Interviewer: The target is a LuxR-family two-component transcriptional regulator from Sediminispirochaeta, and the starting design is an 89-residue minibinder.

Target: MIELVIADDQVLFVDTLKSVIEHRAKDIHITGVAYDGKTALRIIEQTNPDVALLDVKMPYINGLELSQKLYMIRPGVKVIILTTFPDDEFVEQALQHGAAGYLLKNMLSDDLINSIRMVHSGNILISEKVGSVLQQRDHNDCTREKNESFTKTRQELLRQLSRREREVYGLMLQGYSNDEIAEMLFIATQTVKNHIRSIYSKSGFHNRSDIIHLDDS

Starting design: GIDQLMLVNVVTLILENADDDKATKLAKKLFKTFIKMSKSDDAKDKAKYADKISKIIKKLLKKFGKGSAKDKKANKEILKILKKLLKAL

Co-folded model of the target and the binder:
């Protein structure tokens, strides 16, 4: 018997998913539902489920923040993050915090039910599009955040950048020169300069200092 | 048939992202019609509701084909799901 908590601010989605699971999956017992992250945390602490299905966007505590808290205080709870869009900038943070799944909301009911079973059995599940993003970024994601306002500004820029531009941007924040970035990424220095030009264009800044201080403004 | 979770997902996406009342009204009608179909025991009534659902989905496809959602990502996803639902009918 798999004990499951569902948390998503879309009441209709949660109630439908609960009904579908109760009718189709006798091996899954829903121990609680929540429509915001604060209530979800309380229910998960009280019920200690095997699996928690968390939407990315929820009031008070979002799914990423909740996943991070659970990793620290309830490491036995396996977290699946559900998202509408495969290129959500939060995907890399979710896996850094030990999420066992990062899946799309548009999947078929039976596929979602099977994903819950596979995560409960110890598998880590990542949709194909999400997996592609993670493979490309795992060498460059070491920036520490100082505050939420700073994080939101950087995240807004990251959404506009291509995969390669994100790699270059990350190394710029670490203070590497264009030549060092070129060596680290195994590309020509002119290619790095072209990526940096694109980053400036997308950010609206005209120099490296402005982009680096984006987090301090 | 139509996957219930997928239908609800597109309905919630439209309710969150549509820029006019007409798309919102069609999404609510889609949901209500699907519920009537799921509760029906009569094959003729189910076929009647399935036809109505098909017509509603086609109207929604036309509206979102013109870009009726607040942002391009939401619009693309709505179209994708609506096409999948129509094929399942």
């Amino acid at each position: 018997m798999i004990e499951l908590v569902i948390a998503d601010d879309q009441v209709l989605f949660v109630d439908t998913l609960k009904s579908v699971i109760e009718h189709r999956a006798k091996d899954i017992h829903i121990t609680g539902v929540a429509y915001d992250g604060k209530t979800a945390l309380r229910i998960i602490e009280q019920t200690n489920p095997d699996v928690a299905l968390l939407d990315v966007k929820m009031p008070y505590i979002n799914g990423l923040e909740l996943s991070q808290k659970l990793y620290m205080i309830r490491p036995g709870v396996k977290v699946i993050i559900l998202t509408t869009f495969p290129d959500d900038e939060f995907v890399e943070q979710a896996l850094q915090h030990g999420a066992a799944g990062y899946l799309l909301k548009n999947m078929l009911s039976d596929d979602l039910i099977n994903s819950i079973r596979m995560v409960h059995s110890g598998n880590i599940l990542i949709s194909e599009k999400v997996g592609s993003v993670l493979q490309q970024r795992d060498h460059n994601d070491c920036t520490r955040e100082k505050n939420e306002s700073f994080t939101k500004t950087r995240q807004e820029l990251l959404r506009q950048l291509s995969r390669r531009e994100r790699e270059v941007y990350g190394l710029m924040l670490q203070g590497y020169s264009n030549d060092e970035i070129a060596e680290m990424l195994f590309i020509a220095t002119q290619t790095v300069k072209n990526h940096i030009r694109s980053i400036y264009s997308k950010s609206g800044f005209h120099n490296r200092s402005d982009i680096i201080h984006l987090d301090d403004s | 048939g139509i996957d219930q979770l997928m239908l609800v997902n597109v309905v919630t996406l439209i309710l969150e992202n549509a820029d006019d009342d007409k798309a919102t009204k069609l999404a609510k009608k889609l949901f209500k019609t699907f519920i009537k179909m799921s509760k029906s025991d009569d094959a003729k009534d189910k076929a009647k509701y399935a036809d109505k659902i098909s017509k509603i989905i086609k109207k929604l496809l036309k509206k979102f084909g013109k870009g009726s959602a607040k942002d391009k990502k939401a619009n693309k996803e709505i179209l994708k799901i609506l096409k999948k639902l129509l094929k399942a009918l």

How does the binder sit?

Designer: All structures and outcomes here are computed predictions, not measurements. The binder's first helix lies along the target's Leu12, Phe13, Thr16 and Leu17 and reaches the loop around Lys105. Its second helix also touches target Leu12, while its fourth meets the target's loop residues Phe85 and Asn106. Each mutant is built on, and compared with, the best design so far, called the template.

Interviewer: What happens with the binder swaps D3Y, L5F, L13S and E77H?

Designer: Asp3 hydrogen-bonds to target Ser109, Leu5 nestles against target Phe13 and Leu17, Leu13 touches target Thr84, and Glu77 hydrogen-bonds to target Asn106. The calculation disfavors this mutant. It cannot be placed reliably, so no contacts single out a cause.

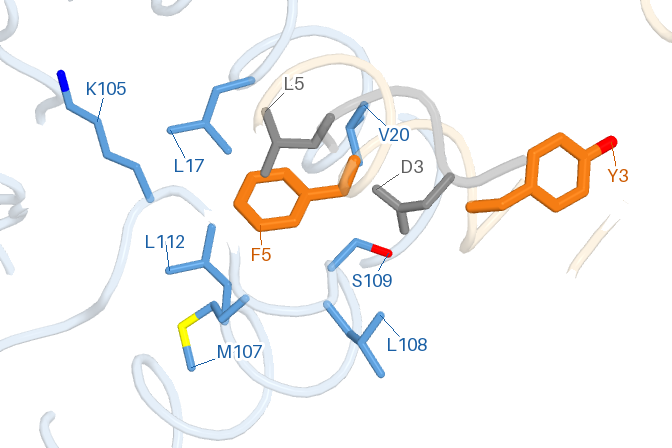
Binder swaps L5F and D3Y, with old side chains gray, new ones orange and target residues, including Leu17, Leu108 and Ser109, blue. Dashes in these pictures mark polar contacts in a single prediction; a bond that most other predictions lack is treated as absent in the text.

Interviewer: What about F31Y?

Designer: Phe31, on the second helix, rests against target Leu12. The swap is favored and enters the template. Tyrosine keeps that contact, so the contacts don't explain the gain, though a hydroxyl may suit a partly exposed position.

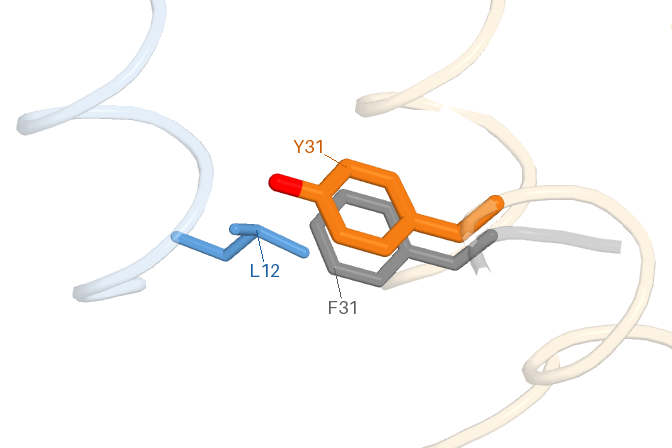
F31Y beside target Leu12.

Interviewer: And N9T with T12V?

Designer: In the first helix, Asn9 touches target Lys105 and Thr12 touches target Leu12. The calculation favors the pair, and both carry forward. Thr9 hydrogen-bonds to the target's Lys105 backbone, as Asn9 does in the starting design, and Val12 reaches target Gln10 as well as Leu12. Trading a hydroxyl for a methyl beside a leucine plausibly helps, but neither swap is isolated.

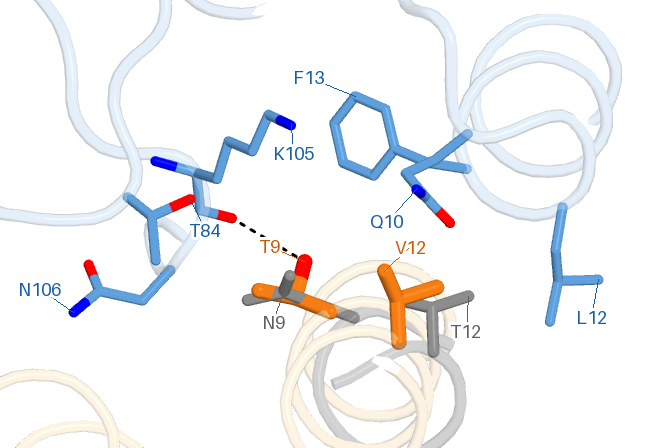
N9T and T12V with target Gln10, Leu12 and Lys105.

Interviewer: How do D3K, L5F, Y31N and E77R fare?

Designer: They replace the residues meeting target Ser109, Phe13, Leu12 and Asn106, respectively. This mutant is strongly disfavored, and its position on the target is uncertain. Reversing two charges, enlarging one nonpolar side chain and removing a ring could each contribute.

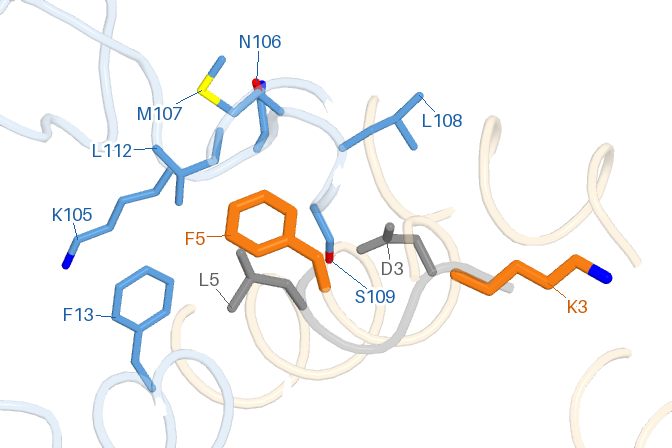
L5F and D3K, overlaid on the earlier design's pose, with target Phe13, Leu108 and Ser109.

Interviewer: What do V8I and L13M do?

Designer: Val8 sits against target Leu12 and Thr16, and Leu13 against target Thr84. The pair is disfavored by the calculation. Yet Ile8 adds target Phe13 and Met13 adds target Phe85, while binder Leu5 trades target Leu17 for Leu112. The added bulk may shift the helix; more contacts need not mean a better fit.

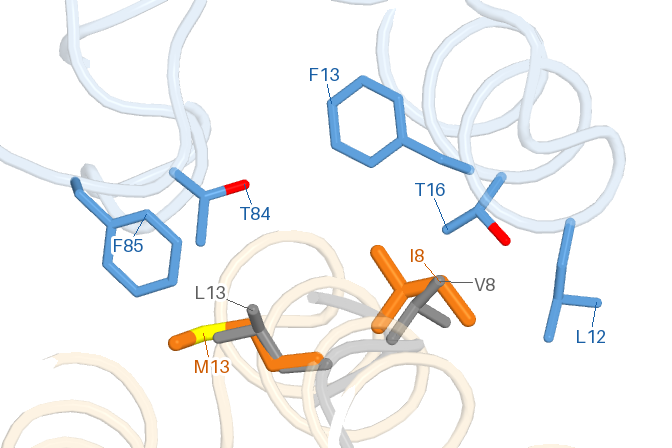
V8I and L13M with target Leu12, Phe13, Thr84 and Phe85.

Interviewer: And V8S alone?

Designer: That replaces the same valine beside target Leu12 and Thr16, and the calculation disfavors it. Ser8 keeps only Thr16, with binder Val11 now touching target Leu12. A hydroxyl probably suits this largely nonpolar patch poorly.

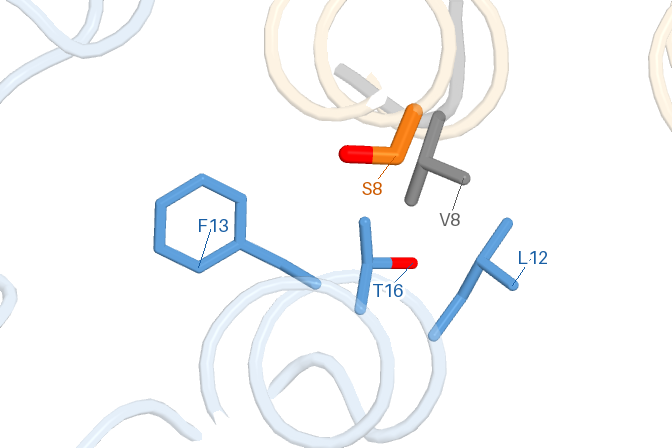
V8S beside target Leu12, Phe13 and Thr16.

Interviewer: What about L5R with V12A?

Designer: Leu5 contacts target Phe13, Thr16, Leu17 and Ser109, and Val12 contacts target Gln10 and Leu12. The mutant is heavily disfavored, with no dependable placement. Burying arginine's charge among nonpolar residues is a likely cost, though shrinking Val12 may also matter.

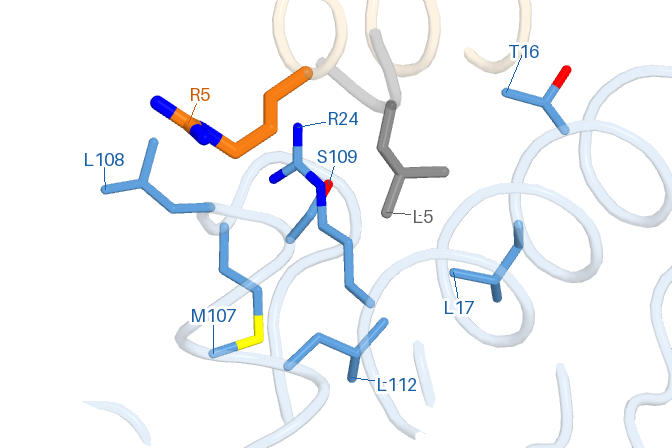
L5R with target Thr16, Leu17, Ser109 and Leu112.

Interviewer: How does L5F do by itself?

Designer: Again the leucine leaves its place by target Phe13 and Leu17. The swap is disfavored. Phe5 loses target Thr16 while reaching Lys105, Met107 and Leu112. The ring is nonpolar too, which suggests that shape matters here.

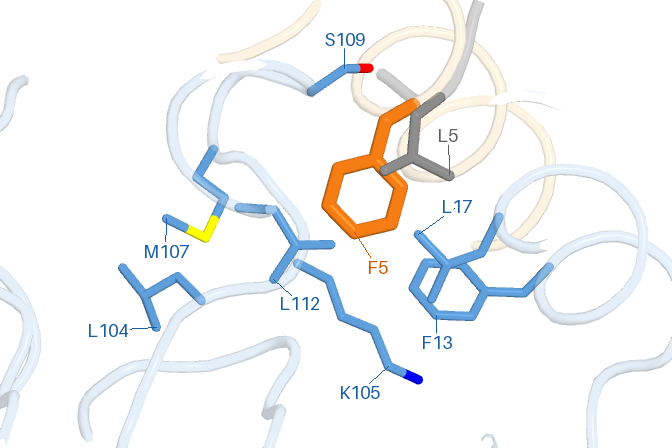
L5F among target Phe13, Leu17, Met107 and Leu112.

Interviewer: On the fourth helix, what comes of K73Y and I81D?

Designer: Lys73 lies against target Phe85, and Ile81 against target Asn106. The calculation disfavors this by a wide margin. Tyr73 only grazes Phe85. Asp81 hydrogen-bonds to Asn106, but binder Glu77 loses its own bond there. A carboxylate one turn from Glu77 may be costly, although the two swaps' effects cannot be separated.

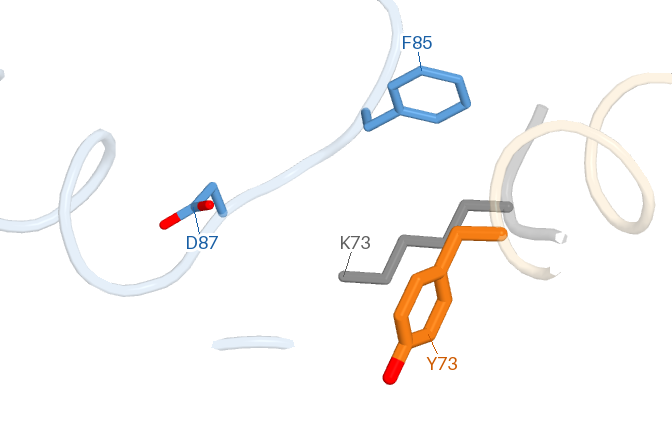
K73Y with target Phe85 and Asp87.

Interviewer: What about V8F?

Designer: The template's valine still meets target Leu12 and Thr16. Phenylalanine there is strongly disfavored, and no trustworthy arrangement emerges. The ring is probably too large for the space between the helices.

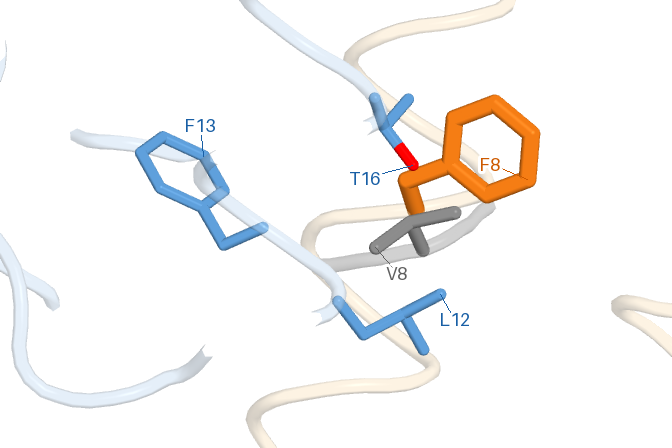
V8F with target Leu12, Phe13 and Thr16.

Interviewer: And D3E with E77I?

Designer: Asp3, in the binder's opening loop, hydrogen-bonds to the side chain and backbone of target Ser109. Glu77 touches target Phe85 and bonds to Asn106. This pair is sharply disfavored. Glu3 keeps the Ser109 bonds, Ile77 keeps Phe85 but loses Asn106, and binder Gln4 leaves target Thr16. The longer acid or the branched isoleucine may fit awkwardly, but the contacts hardly explain so large a drop.

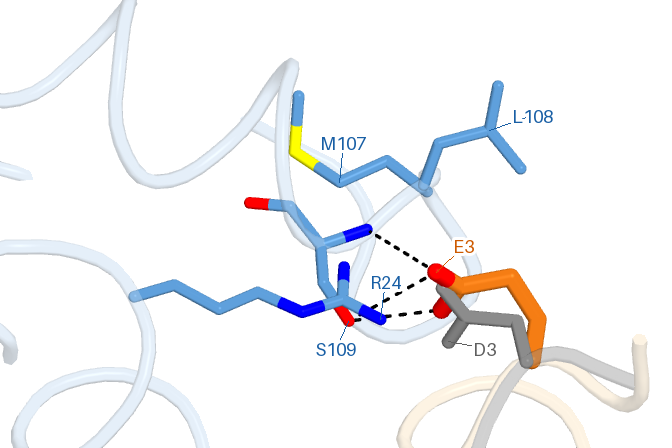
D3E with target Arg24, Leu108 and Ser109.

Interviewer: How about V8E, V12T, A74D and K80R together?

Designer: Both valines touch target Leu12, Ala74 touches target Phe85, and Lys80 sits near the like charge of target Lys129. The calculation strongly disfavors the mutant and leaves its placement unresolved. Putting acids against nonpolar surfaces is a plausible cause, and arginine would not relieve the repulsion.

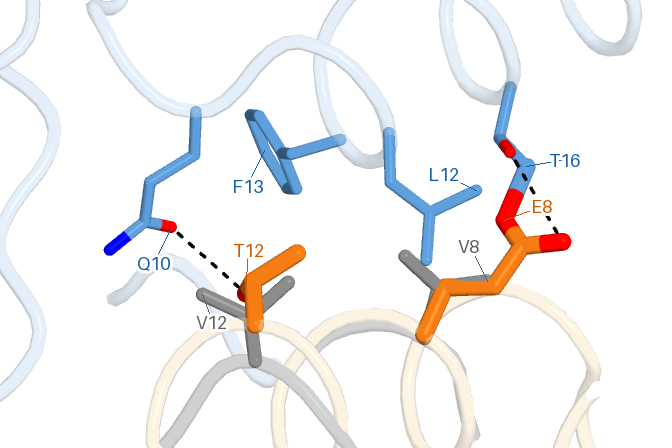
V8E and V12T with target Gln10, Leu12, Phe13 and Thr16.

Interviewer: What happens with Q4P and M6Q?

Designer: Gln4 touches target Thr16, and Met6 touches target Leu108. This mutant is favored and becomes the template. Pro4 meets target Val20, and Gln6 hydrogen-bonds to the target's Asn106 backbone. Binder Leu5 gains target Leu112 and bonds through its own backbone to Ser109, while binder Val8 gains target Phe13. Proline often suits a helix's first turn, so it and the glutamine bond may together seat this end better.

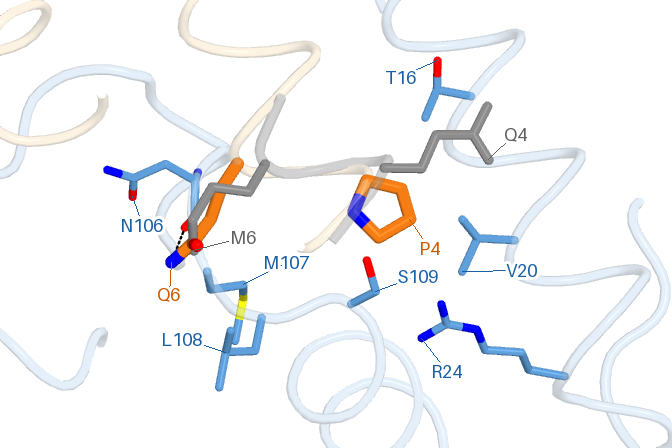
M6Q and Q4P with target Thr16, Val20, Asn106 and Leu108.

Interviewer: And V8A, V10A, K73R and E77M?

Designer: Val8 now touches target Leu12, Phe13 and Thr16, while Val10 has no lasting target partner. Lys73 and Glu77 both meet target Phe85, with a salt bridge to target Asp87 and a hydrogen bond to Asn106, respectively. The calculation favors the combination, so all four join the template. Ala8 keeps Phe13 and Thr16. Arg73 and Met77 keep Phe85 without those polar links, which therefore seem dispensable. Alanine may fit the tight nonpolar space, and flexible methionine may suit the ring, but no single swap can take the credit.

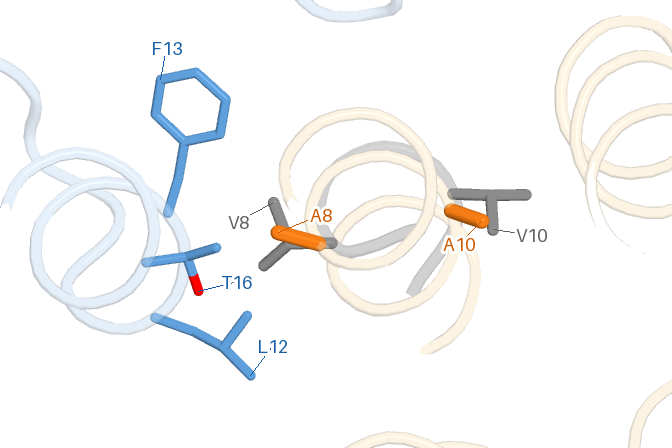
V8A and V10A with target Leu12, Phe13 and Thr16.

Interviewer: What do E16K and M37D do?

Designer: Glu16 hydrogen-bonds to target Gln10, and Met37, on the second helix, makes no consistent target contact. The result is about level, so the template stays. Lys16 only brushes Gln10, and binder Leu13 loses a contact with target Phe85, suggesting that neither interaction is decisive.

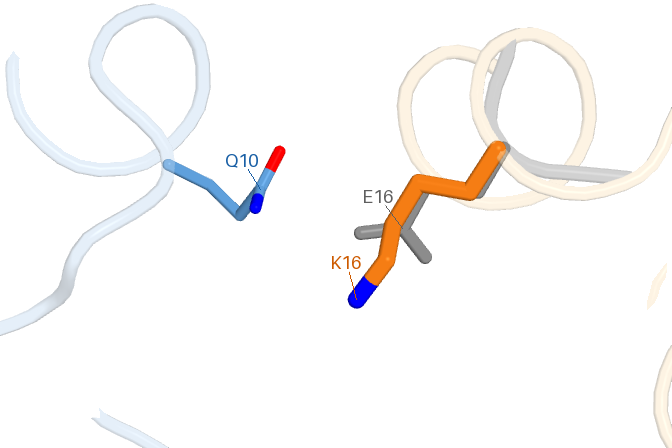
E16K beside target Gln10.

Interviewer: And L7V?

Designer: Leu7 is in the first helix but does not regularly touch the target. The calculation is essentially indifferent, and leucine stays. Valine has no steady partner either, which probably explains the tolerance.

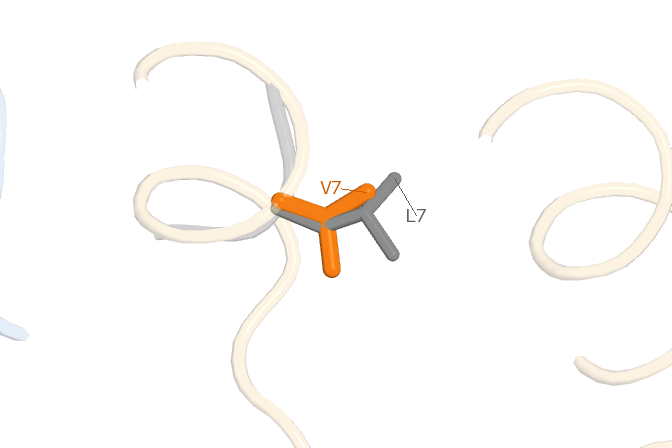
L7V, with no target residue near enough to draw.

Interviewer: Which design is best overall?

Designer: The one carrying Q4P, M6Q, V8A, N9T, V10A, T12V, F31Y, K73R and E77M. It is strongly favored over the start, and its interface is predicted with confidence.

Final design: GIDPLQLATAVVLILENADDDKATKLAKKLYKTFIKMSKSDDAKDKAKYADKISKIIKKLLKKFGKGSAKDKRANKMILKILKKLLKAL

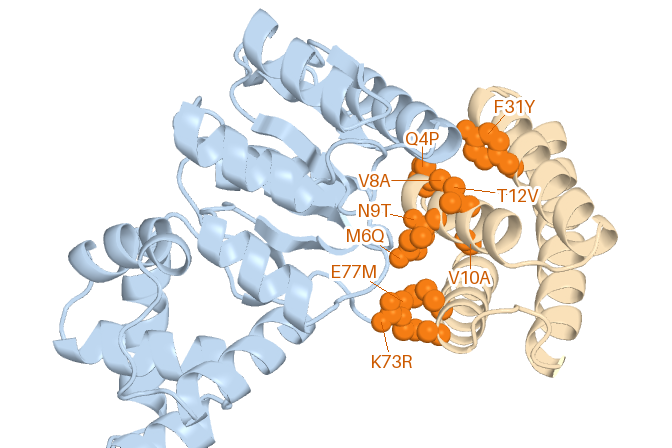
The final complex, with the target pale blue, the binder pale orange and side chains that differ from the start as orange spheres.

Interviewer: So what does this target want from a binder?

Designer: The predictions favor a closely fitted nonpolar face on the first helix: leucine at 5 against target Phe13, Leu17 and Leu112, a small nonpolar residue at 8, and valine at 12 beside target Leu12. Around that face, binder Asp3, Gln6 and Thr9 hydrogen-bond to the target backbone at Ser109, Asn106 and Lys105, and binder Pro4 meets target Val20 and Arg24. Tyrosine is favored at 31, where in the final model it touches target Leu12 and hydrogen-bonds to Thr16. On the fourth helix, long, flexible Arg73 and Met77 cover target Phe85, and Ile81 rests against target Asn106.

Single swaps argue against a ring at binder position 5 or 8, and against serine at 8. Less directly, the combined swaps suggest avoiding charge at 5, 8, 74 and 81. Throughout, the predictions favor side chains that fit the available space over ones that simply touch more of the target.